# Design review: a nanobody against a Rhodobacterales serine protease

The target is a serine protease from Rhodobacterales, possibly a single domain of it: MRPFFLSILMLAGMPALADPMGLERVNALRDVQGLKPLVYDGRLAQAAQTHASDMAEHDYFSHKGRDGTDVGRRAAMAGYQWCFVAENIAKGQQSLDEVMTGWTDSPGHYRNMVDSRAEEMGLVQADSEVWVMVLGAPC

Starting nanobody, numbered sequentially along the chain: EVQLVESGGGLVQPGGSLRLSCAASGGTFSSNYMGWFRQAPGKEREFVAAIHRKFGVTAYADSVKGRFTISADNSKNTAYLQMNSLKPEDTAVYYCAKRVSLYSYDWGQGTLVTVSS

Predicted complex (target, then binder):
């Protein structure tokens, strides 16, 4: 009898936390603007996760972390050596559609998503209502 | 491979309206870029409007914003350009475009729009 390897390793490799729908939504904005599509980056996602979790756990809302870090330092701490970095944060939206609509309608957030310097992004949701997007380009 | 066919061009008075259509054949992915460009005599081809068909995200040139509306019917692989409040400056050949890569497009044959009193 041949051992049947359960595909458990393949299930554990699922990048469900990478948020591929959010990447696709930002890339739709960039496509109609004639910009290069972004690529999802796990280090930018880690920087986003760290900040989203901190804000959710300690009930604050700021680009500045409780440890004094900004997005650039958080990205560097996640191993991302950046020449460009930007951050969008949101709180209270329950769905990707809601947060994307809000950021698209906000000129500063919109500019970050369609900045021609950006090459990569990460996007996370913490505690169902805190969202952090980090956009970047390496050196 | 993908054939783009524009229609709906014609002669219209200033302040009038036209609706252009662009039907795509051979395209199977509804989330693809479809856009409109135009070229007036003696000028370079310029961007007018674009839609991302999967998410309905749009962009417009400043010169047409508020007057033109791009939309899509994904069941027909067709994009539309509703042109309102037309001006003589809108006179051009209008080209439908599908993005092939970041820097290249497939073009339709064009449809002439003339805005004249």
């Amino acid at each position: 009898m041949r051992p049947f390897f359960l595909s458990i390793l393949m299930l554990a490799g699922m990048p469900a936390l990478a948020d591929p729908m959010g990447l696709e939504r930002v890339n739709a904005l960039r496509d109609v603007q004639g910009l290069k599509p972004l690529v999802y980056d796990g280090r930018l996602a880690q920087a986003a996760q760290t900040h989203a979790s901190d804000m959710a756990e300690h009930d604050y809302f700021s680009h500045k972390g409780r440890d004094g870090t900004d997005v650039g330092r958080r990205a560097a701490m996640a191993g991302y050596q950046w020449c460009f970095v930007a951050e969008n944060i949101a709180k209270g939206q329950q769905s990707l559609d809601e947060v994307m609509t809000g950021w698209t309608d906000s000129p500063g957030h919109y500019r970050n998503m369609v900045d021609s310097r950006a090459e990569e992004m990460g996007l996370v949701q913490a505690d169902s209502e805190v969202w952090v997007m980090v956009l970047g380009a390496p050196c | 491979e993908v054939q783009l066919v524009e229609s709906g061009g014609g002669l219209v008075q200033p302040g009038g309206s036209l609706r252009l259509s662009c039907a795509a054949s051979g395209g199977t992915f509804s989330s693809n870029y479809m856009g409109w460009f135009r070229q007036a005599p003696g000028k370079e081809r310029e961007f007018v409007a674009a839609i991302h068909r999967k998410f309905g995200v749009t962009a417009y040139a400043d010169s047409v914003k508020g007057r033109f509306t791009i939309s899509a019917d994904n069941s027909k692989n067709t994009a539309y350009l509703q042109m309102n409040s037309l001006k003589p400056e809108d006179t051009a050949v209008y080209y439908c475009a599908k993005r092939v890569s970041l820097y290249s497009y497939d073009w339709g044959q064009g449809t002439l729009v003339t805005v004249s009193s």

Every structure and outcome here is a computational prediction, with no laboratory measurement behind it.

## 1. Binder positions 55, 102 and 103

The first variant has aspartate in place of Phe55 and valine in place of both Leu102 and Tyr103. Phe55 lies against target Met21, Glu24, Arg25 and Ala28, Leu102 meets target Leu35 and Lys36, and Tyr103 has no consistent contact.

What happens to predicted binding is that it drops sharply. No reliable docking emerges, possibly because two packing side chains shrink together. The starting design stays.

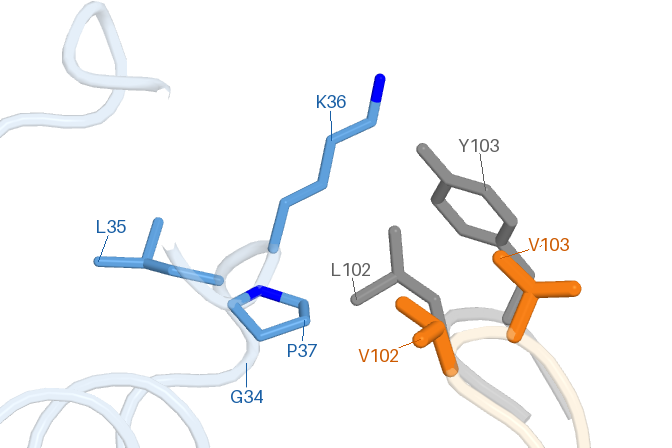
Valines in place of Leu102 and Tyr103, overlaid on the earlier pose near target Leu35 and Lys36, with old side chains gray, new ones orange and target residues blue. In every panel, a dashed line is a polar contact in that particular model; some don't hold up in repeat predictions, and the text doesn't count them.

## 2. Binder positions 33, 52 and 102

Here tryptophan in place of Tyr33, arginine in place of His52 and isoleucine in place of Leu102 are examined. On the target, Tyr33 touches Asp31 and Val32, His52 touches Ala28 and Asp31, and Leu102 touches Leu35 and Lys36.

Predicted binding is greatly diminished, and the binder's placement becomes uncertain. The larger residues may crowd the target helix.

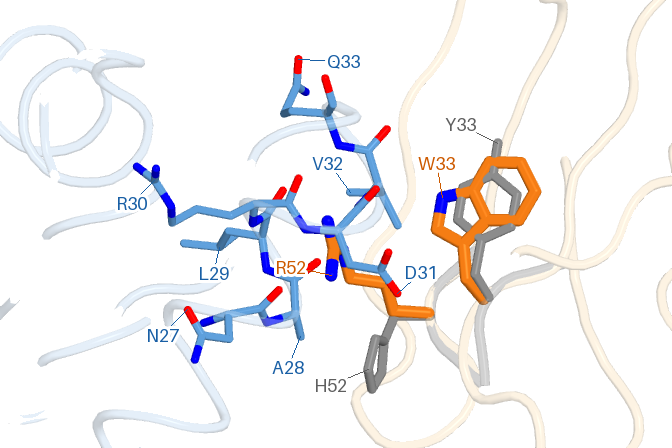
Arginine in place of His52 and tryptophan in place of Tyr33, overlaid on the earlier pose near target Ala28, Asp31 and Val32.

## 3. Binder positions 50, 55 and 57

This variant puts lysine in place of Ala50, asparagine in place of Phe55 and tyrosine in place of Val57. These CDR2 residues respectively cover target Val32, the patch around Arg25, and Ala28 with Leu29.

Put simply, the binder is predicted to stick far less tightly. No convincing complex forms, perhaps because positions 50 and 57 lack room for large side chains.

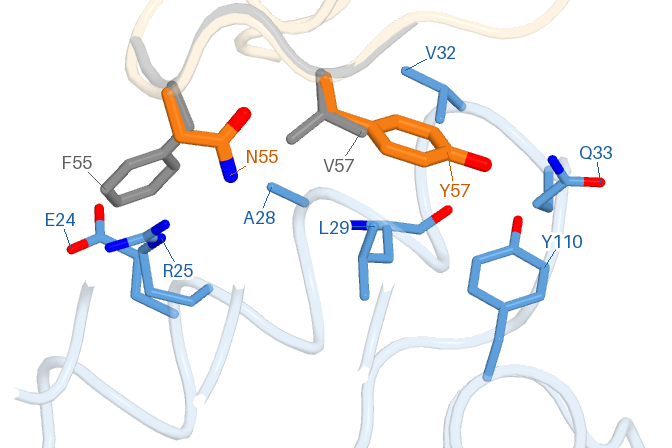
Asparagine in place of Phe55 and tyrosine in place of Val57, overlaid on the earlier pose near target Arg25, Ala28 and Leu29.

## 4. Binder positions 34 and 57

The mutations are arginine in place of Met34, which has no regular target contact, and alanine in place of Val57, which rests on target Ala28 and Leu29.

With this pair, predicted binding goes up substantially, making this the best design so far. Ala57 keeps both contacts and adds target Val32, while Arg34 stays off the interface. A smaller side chain may let the helix settle closer, though neither mutation is tested alone.

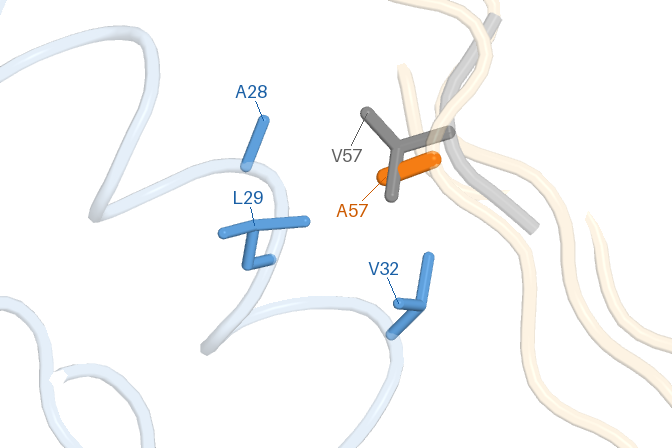
Alanine in place of Val57, beside target Ala28, Leu29 and Val32.

## 5. Binder positions 55, 58 and 103

Under examination are tyrosine in place of Phe55, valine in place of Thr58 and aspartate in place of Tyr103. Phe55 now covers target Glu24, Arg25 and Ala28, Thr58 grazes target Val32, and Tyr103 has no lasting contact.

Modelled binding is enhanced, and all three carry forward. Tyr55 preserves the ring's packing and adds a hydrogen bond to target Glu24. That bond plausibly helps, since the other two gain no contacts, but its effect is not isolated.

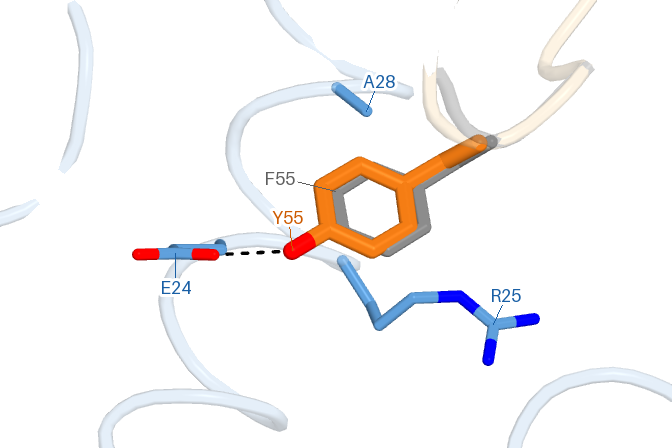
Tyrosine in place of Phe55, beside target Glu24, Arg25 and Ala28.

## 6. Binder positions 55 and 102

Glutamate goes in place of Tyr55, the hydrogen-bond partner of target Glu24, and phenylalanine in place of Leu102, which meets target Leu35 and Lys36.

In short, the binder is expected to hold much less tightly than variant 5. Glu55 forms a salt bridge with target Arg25 but brings negative charge beside target Glu24, against which binder Lys54 now packs. Phe102 keeps leucine's contacts, so repulsion and the lost ring at 55 are likelier causes.

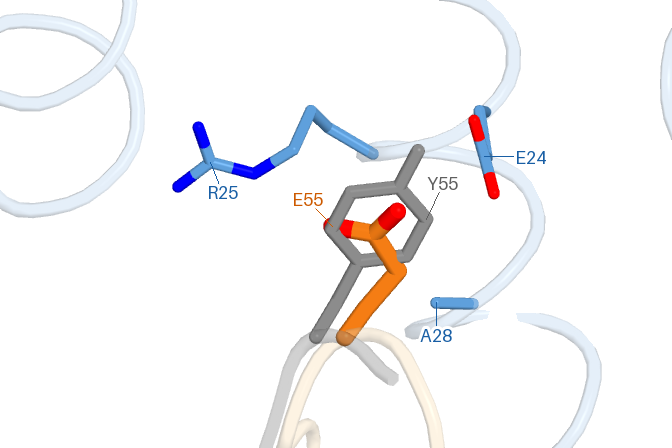
Glutamate in place of Tyr55, beside target Glu24, Arg25 and Ala28.

## 7. Binder positions 52 and 102

This variant has arginine in place of His52, which touches target Ala28 and Asp31, and aspartate in place of Leu102, which touches target Leu35 and Lys36.

What happens to computed binding is that it falls steeply, leaving no dependable arrangement. Arginine may be too long, and aspartate may suit the nonpolar target Leu35 poorly.

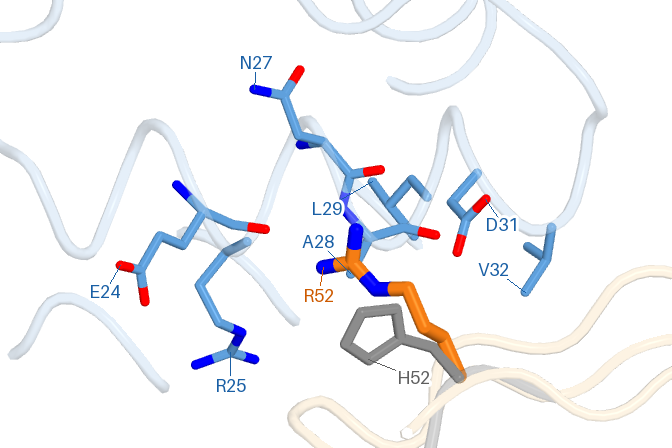
Arginine in place of His52, overlaid on the earlier pose near target Ala28 and Asp31.

## 8. Binder positions 55 and 59

Here valine in place of Tyr55 and tyrosine in place of Ala59 are examined. Tyr55 spans target Glu24, Arg25 and Ala28, while Ala59 abuts target Val32.

Predicted binding is severely diminished, with no trustworthy placement. Valine cannot supply tyrosine's hydrogen bond, and a ring at 59 may collide with the helix.

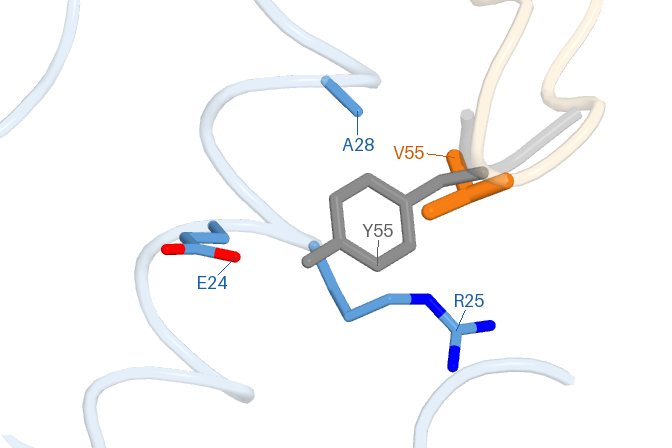
Valine in place of Tyr55, overlaid on the earlier pose near target Glu24, Arg25 and Ala28.

## 9. Binder positions 50 and 99

Aspartate goes in place of Ala50, which touches target Val32, and glutamine in place of Arg99. This CDR3 arginine holds target Asp31 through a salt bridge and a hydrogen bond to its backbone.

Put simply, the pair makes the predicted grip far weaker. The binder docks differently: Asp50 pairs with target Arg25, while Gln99 contacts target Ser95, Leu96 and Asp97. Losing the Asp31 anchor and placing charge against a valine could each disfavor the original arrangement.

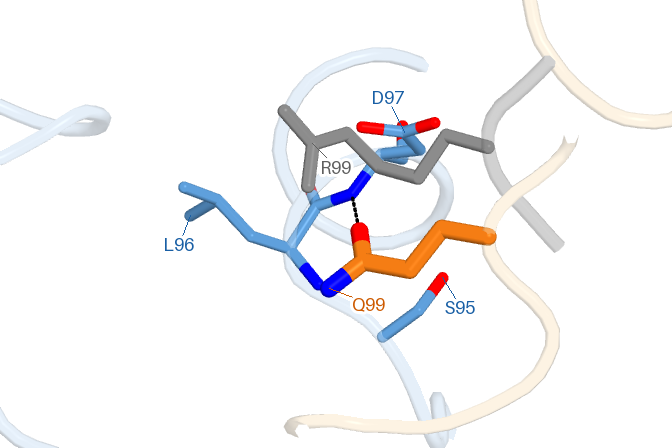
Glutamine in place of Arg99 near target Ser95, Leu96 and Asp97, with the old binder overlaid on the new pose.

## 10. Binder positions 33, 55 and 57

The mutations are glycine in place of Tyr33, tryptophan in place of Tyr55 and serine in place of Ala57. On the target, Tyr33 covers Asp31 and Val32, Tyr55 the Glu24 patch, and Ala57 Ala28, Leu29 and Val32.

With these changes, predicted binding goes far down. Trp55 retains the hydrogen bond and adds target Met21, and Ser57 keeps alanine's contacts, but Gly33 only brushes target Asp31. The missing ring at 33 seems the likeliest cause.

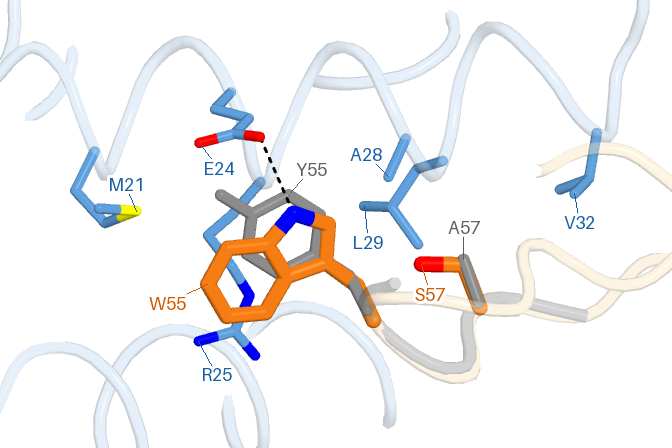
Tryptophan in place of Tyr55 and serine in place of Ala57, beside target Met21, Glu24, Ala28 and Val32.

## 11. Binder positions 54 and 57

Examined here are asparagine in place of Lys54, which forms a salt bridge with target Glu24, and lysine in place of Ala57, which nestles among target Ala28, Leu29 and Val32.

Expected binding is greatly reduced, and the docking is unresolved. Both the lost charge pair and a long, charged residue at a nonpolar patch could contribute.

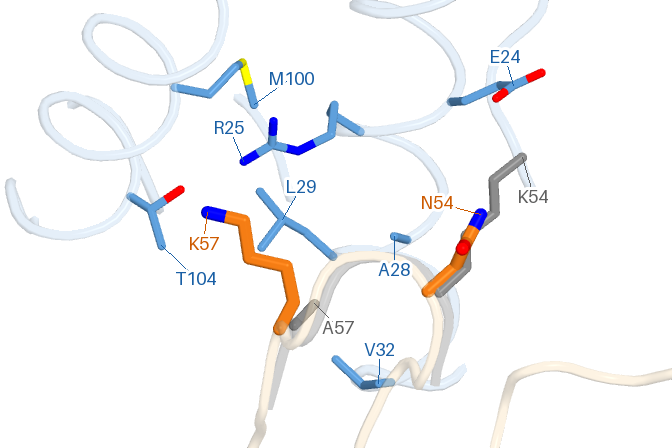
Lysine in place of Ala57 and asparagine in place of Lys54, overlaid on the earlier pose near target Glu24, Leu29 and Val32.

## 12. Binder positions 52, 57 and 99

This variant has phenylalanine in place of His52, valine in place of Ala57 and aspartate in place of Arg99. His52 and Arg99 both engage target Asp31, while Ala57 meets the patch around target Leu29.

In plain terms, the modelled binder sticks far less tightly and finds no clear position. Charge reversal opposite target Asp31 is a likely contributor, whereas Val57 is compatible with docking in the starting design.

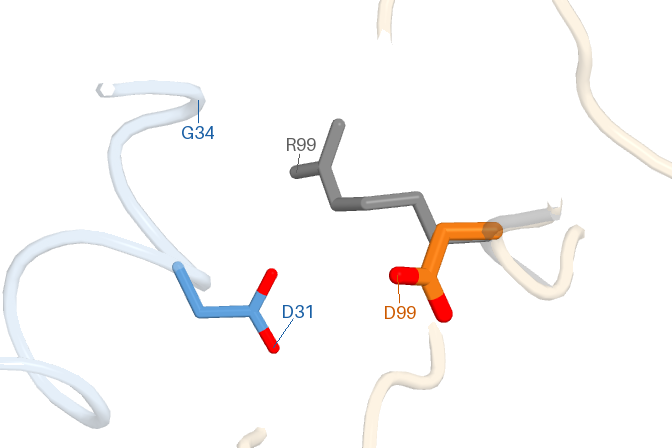
Aspartate in place of Arg99, overlaid on the earlier pose near target Asp31 and Gly34.

## 13. Binder positions 33 and 55

Phenylalanine goes in place of Tyr33, which covers target Asp31 and Val32, and lysine in place of Tyr55, which covers target Glu24, Arg25 and Ala28.

What happens to predicted binding is that it declines sharply. Phe33 keeps its contacts. Lys55 forms a salt bridge with target Glu24 but no longer packs against target Arg25, and binder Lys54 loses its own bridge. The variant apparently trades one charge pair for another while giving up a ring, although the missing hydroxyl at 33 may also matter.

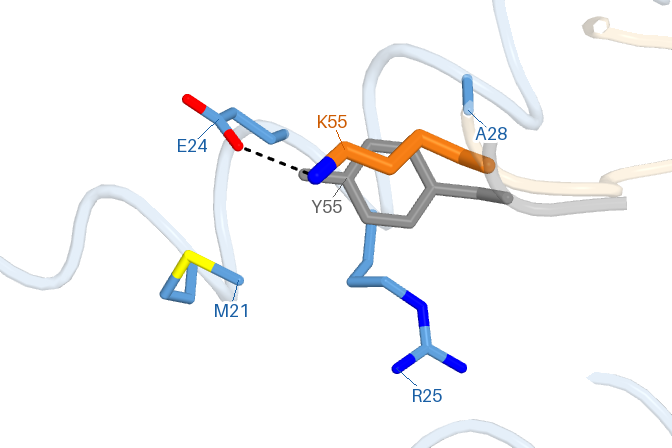
Lysine in place of Tyr55, beside target Met21, Glu24, Arg25 and Ala28.

## 14. Binder positions 33, 50 and 58

Here arginine in place of Tyr33, proline in place of Ala50 and alanine in place of Val58 are examined. All three old residues touch target Val32, Val58 only faintly.

Computed binding is heavily diminished, with no credible complex. Arginine may replace the ring poorly, and proline may distort the binder's strand.

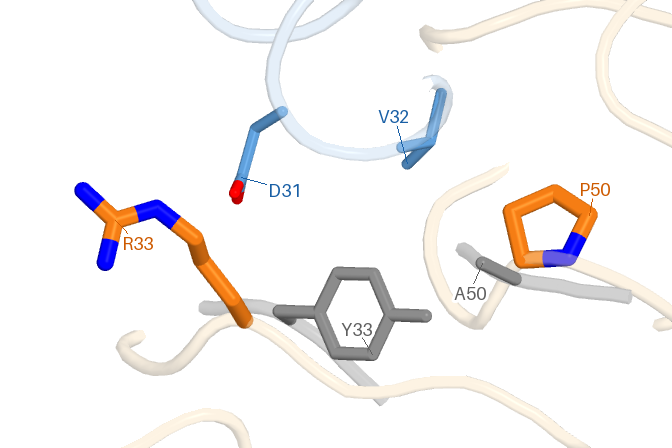
Arginine in place of Tyr33 and proline in place of Ala50, overlaid on the earlier pose near target Asp31 and Val32.

## 15. Binder positions 33, 52 and 99

The mutations are aspartate in place of Tyr33, valine in place of His52 and tyrosine in place of Arg99. Each old residue contacts target Asp31.

Put simply, the binder is predicted to hold far more loosely, with no settled placement. Target Asp31 loses its positive partner and would face another carboxylate, probably an unfavorable combination.

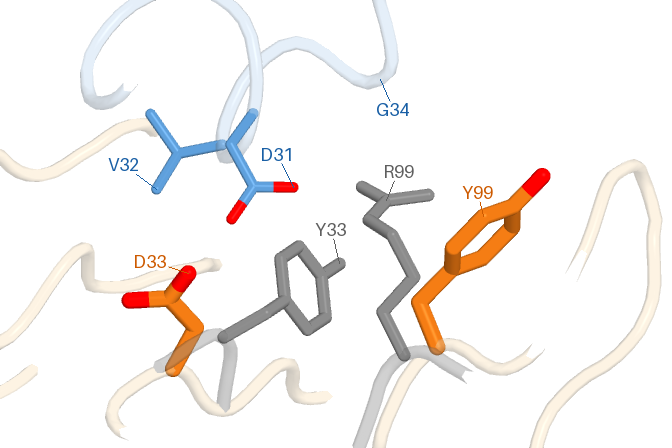
Tyrosine in place of Arg99 and aspartate in place of Tyr33, overlaid on the earlier pose near target Asp31, Val32 and Gly34.

## 16. Binder positions 29, 58 and 105

Variant 5, still the best design so far, receives serine in place of Phe29, isoleucine in place of Val58 and phenylalanine in place of Tyr105. Val58 grazes target Val32, and the others have no persistent contact.

With these mutations, predicted binding goes up, and all three are kept. Ile58 still only grazes target Val32, and Ser29 and Phe105 gain no partners, so the contacts do not explain the improvement.

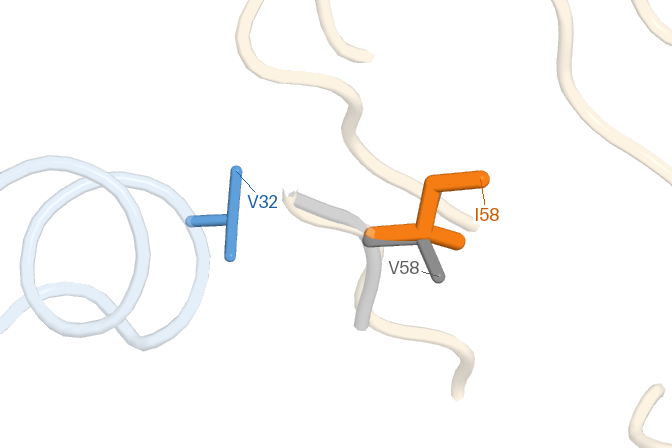
Isoleucine in place of Val58, beside target Val32.

## The resulting design and what the target favors

Variant 16 is the best overall, with predicted binding far better than the start: EVQLVESGGGLVQPGGSLRLSCAASGGTSSSNYRGWFRQAPGKEREFVAAIHRKYGAIAYADSVKGRFTISADNSKNTAYLQMNSLKPEDTAVYYCAKRVSLDSFDWGQGTLVTVSS

It differs from the start by Ser29, Arg34, Tyr55, Ala57, Ile58, Asp103 and Phe105, and its interface is modelled with confidence.

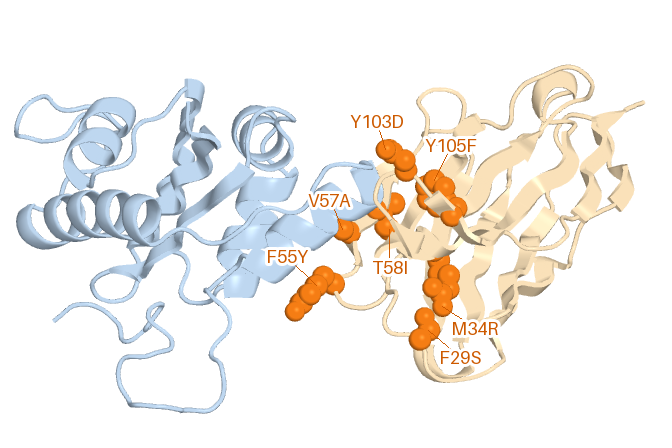
The whole final complex, with the target pale blue, the binder pale orange and side chains that differ from the start as orange spheres.

The predictions favor a binder that lies along the target helix from Glu24 to Val32. Small side chains at binder positions 50, 57 and 59 suit its nonpolar face, with binder Tyr33 and His52 packing around target Asp31. Each of the two target acids has a positive binder partner: Lys54 for Glu24 and Arg99 for Asp31. Binder position 55 appears best served by tyrosine, which both packs and donates a hydrogen bond, while nonpolar Leu102 covers the target loop at Leu35 and Lys36.

Because every variant combines mutations, these preferences are inferences. On the binder, the predictions argue against bulk or charge at 50, 57 and 59, acidic residues facing the target's acids, losing the rings at 33 or 55, and replacing His52 or Arg99.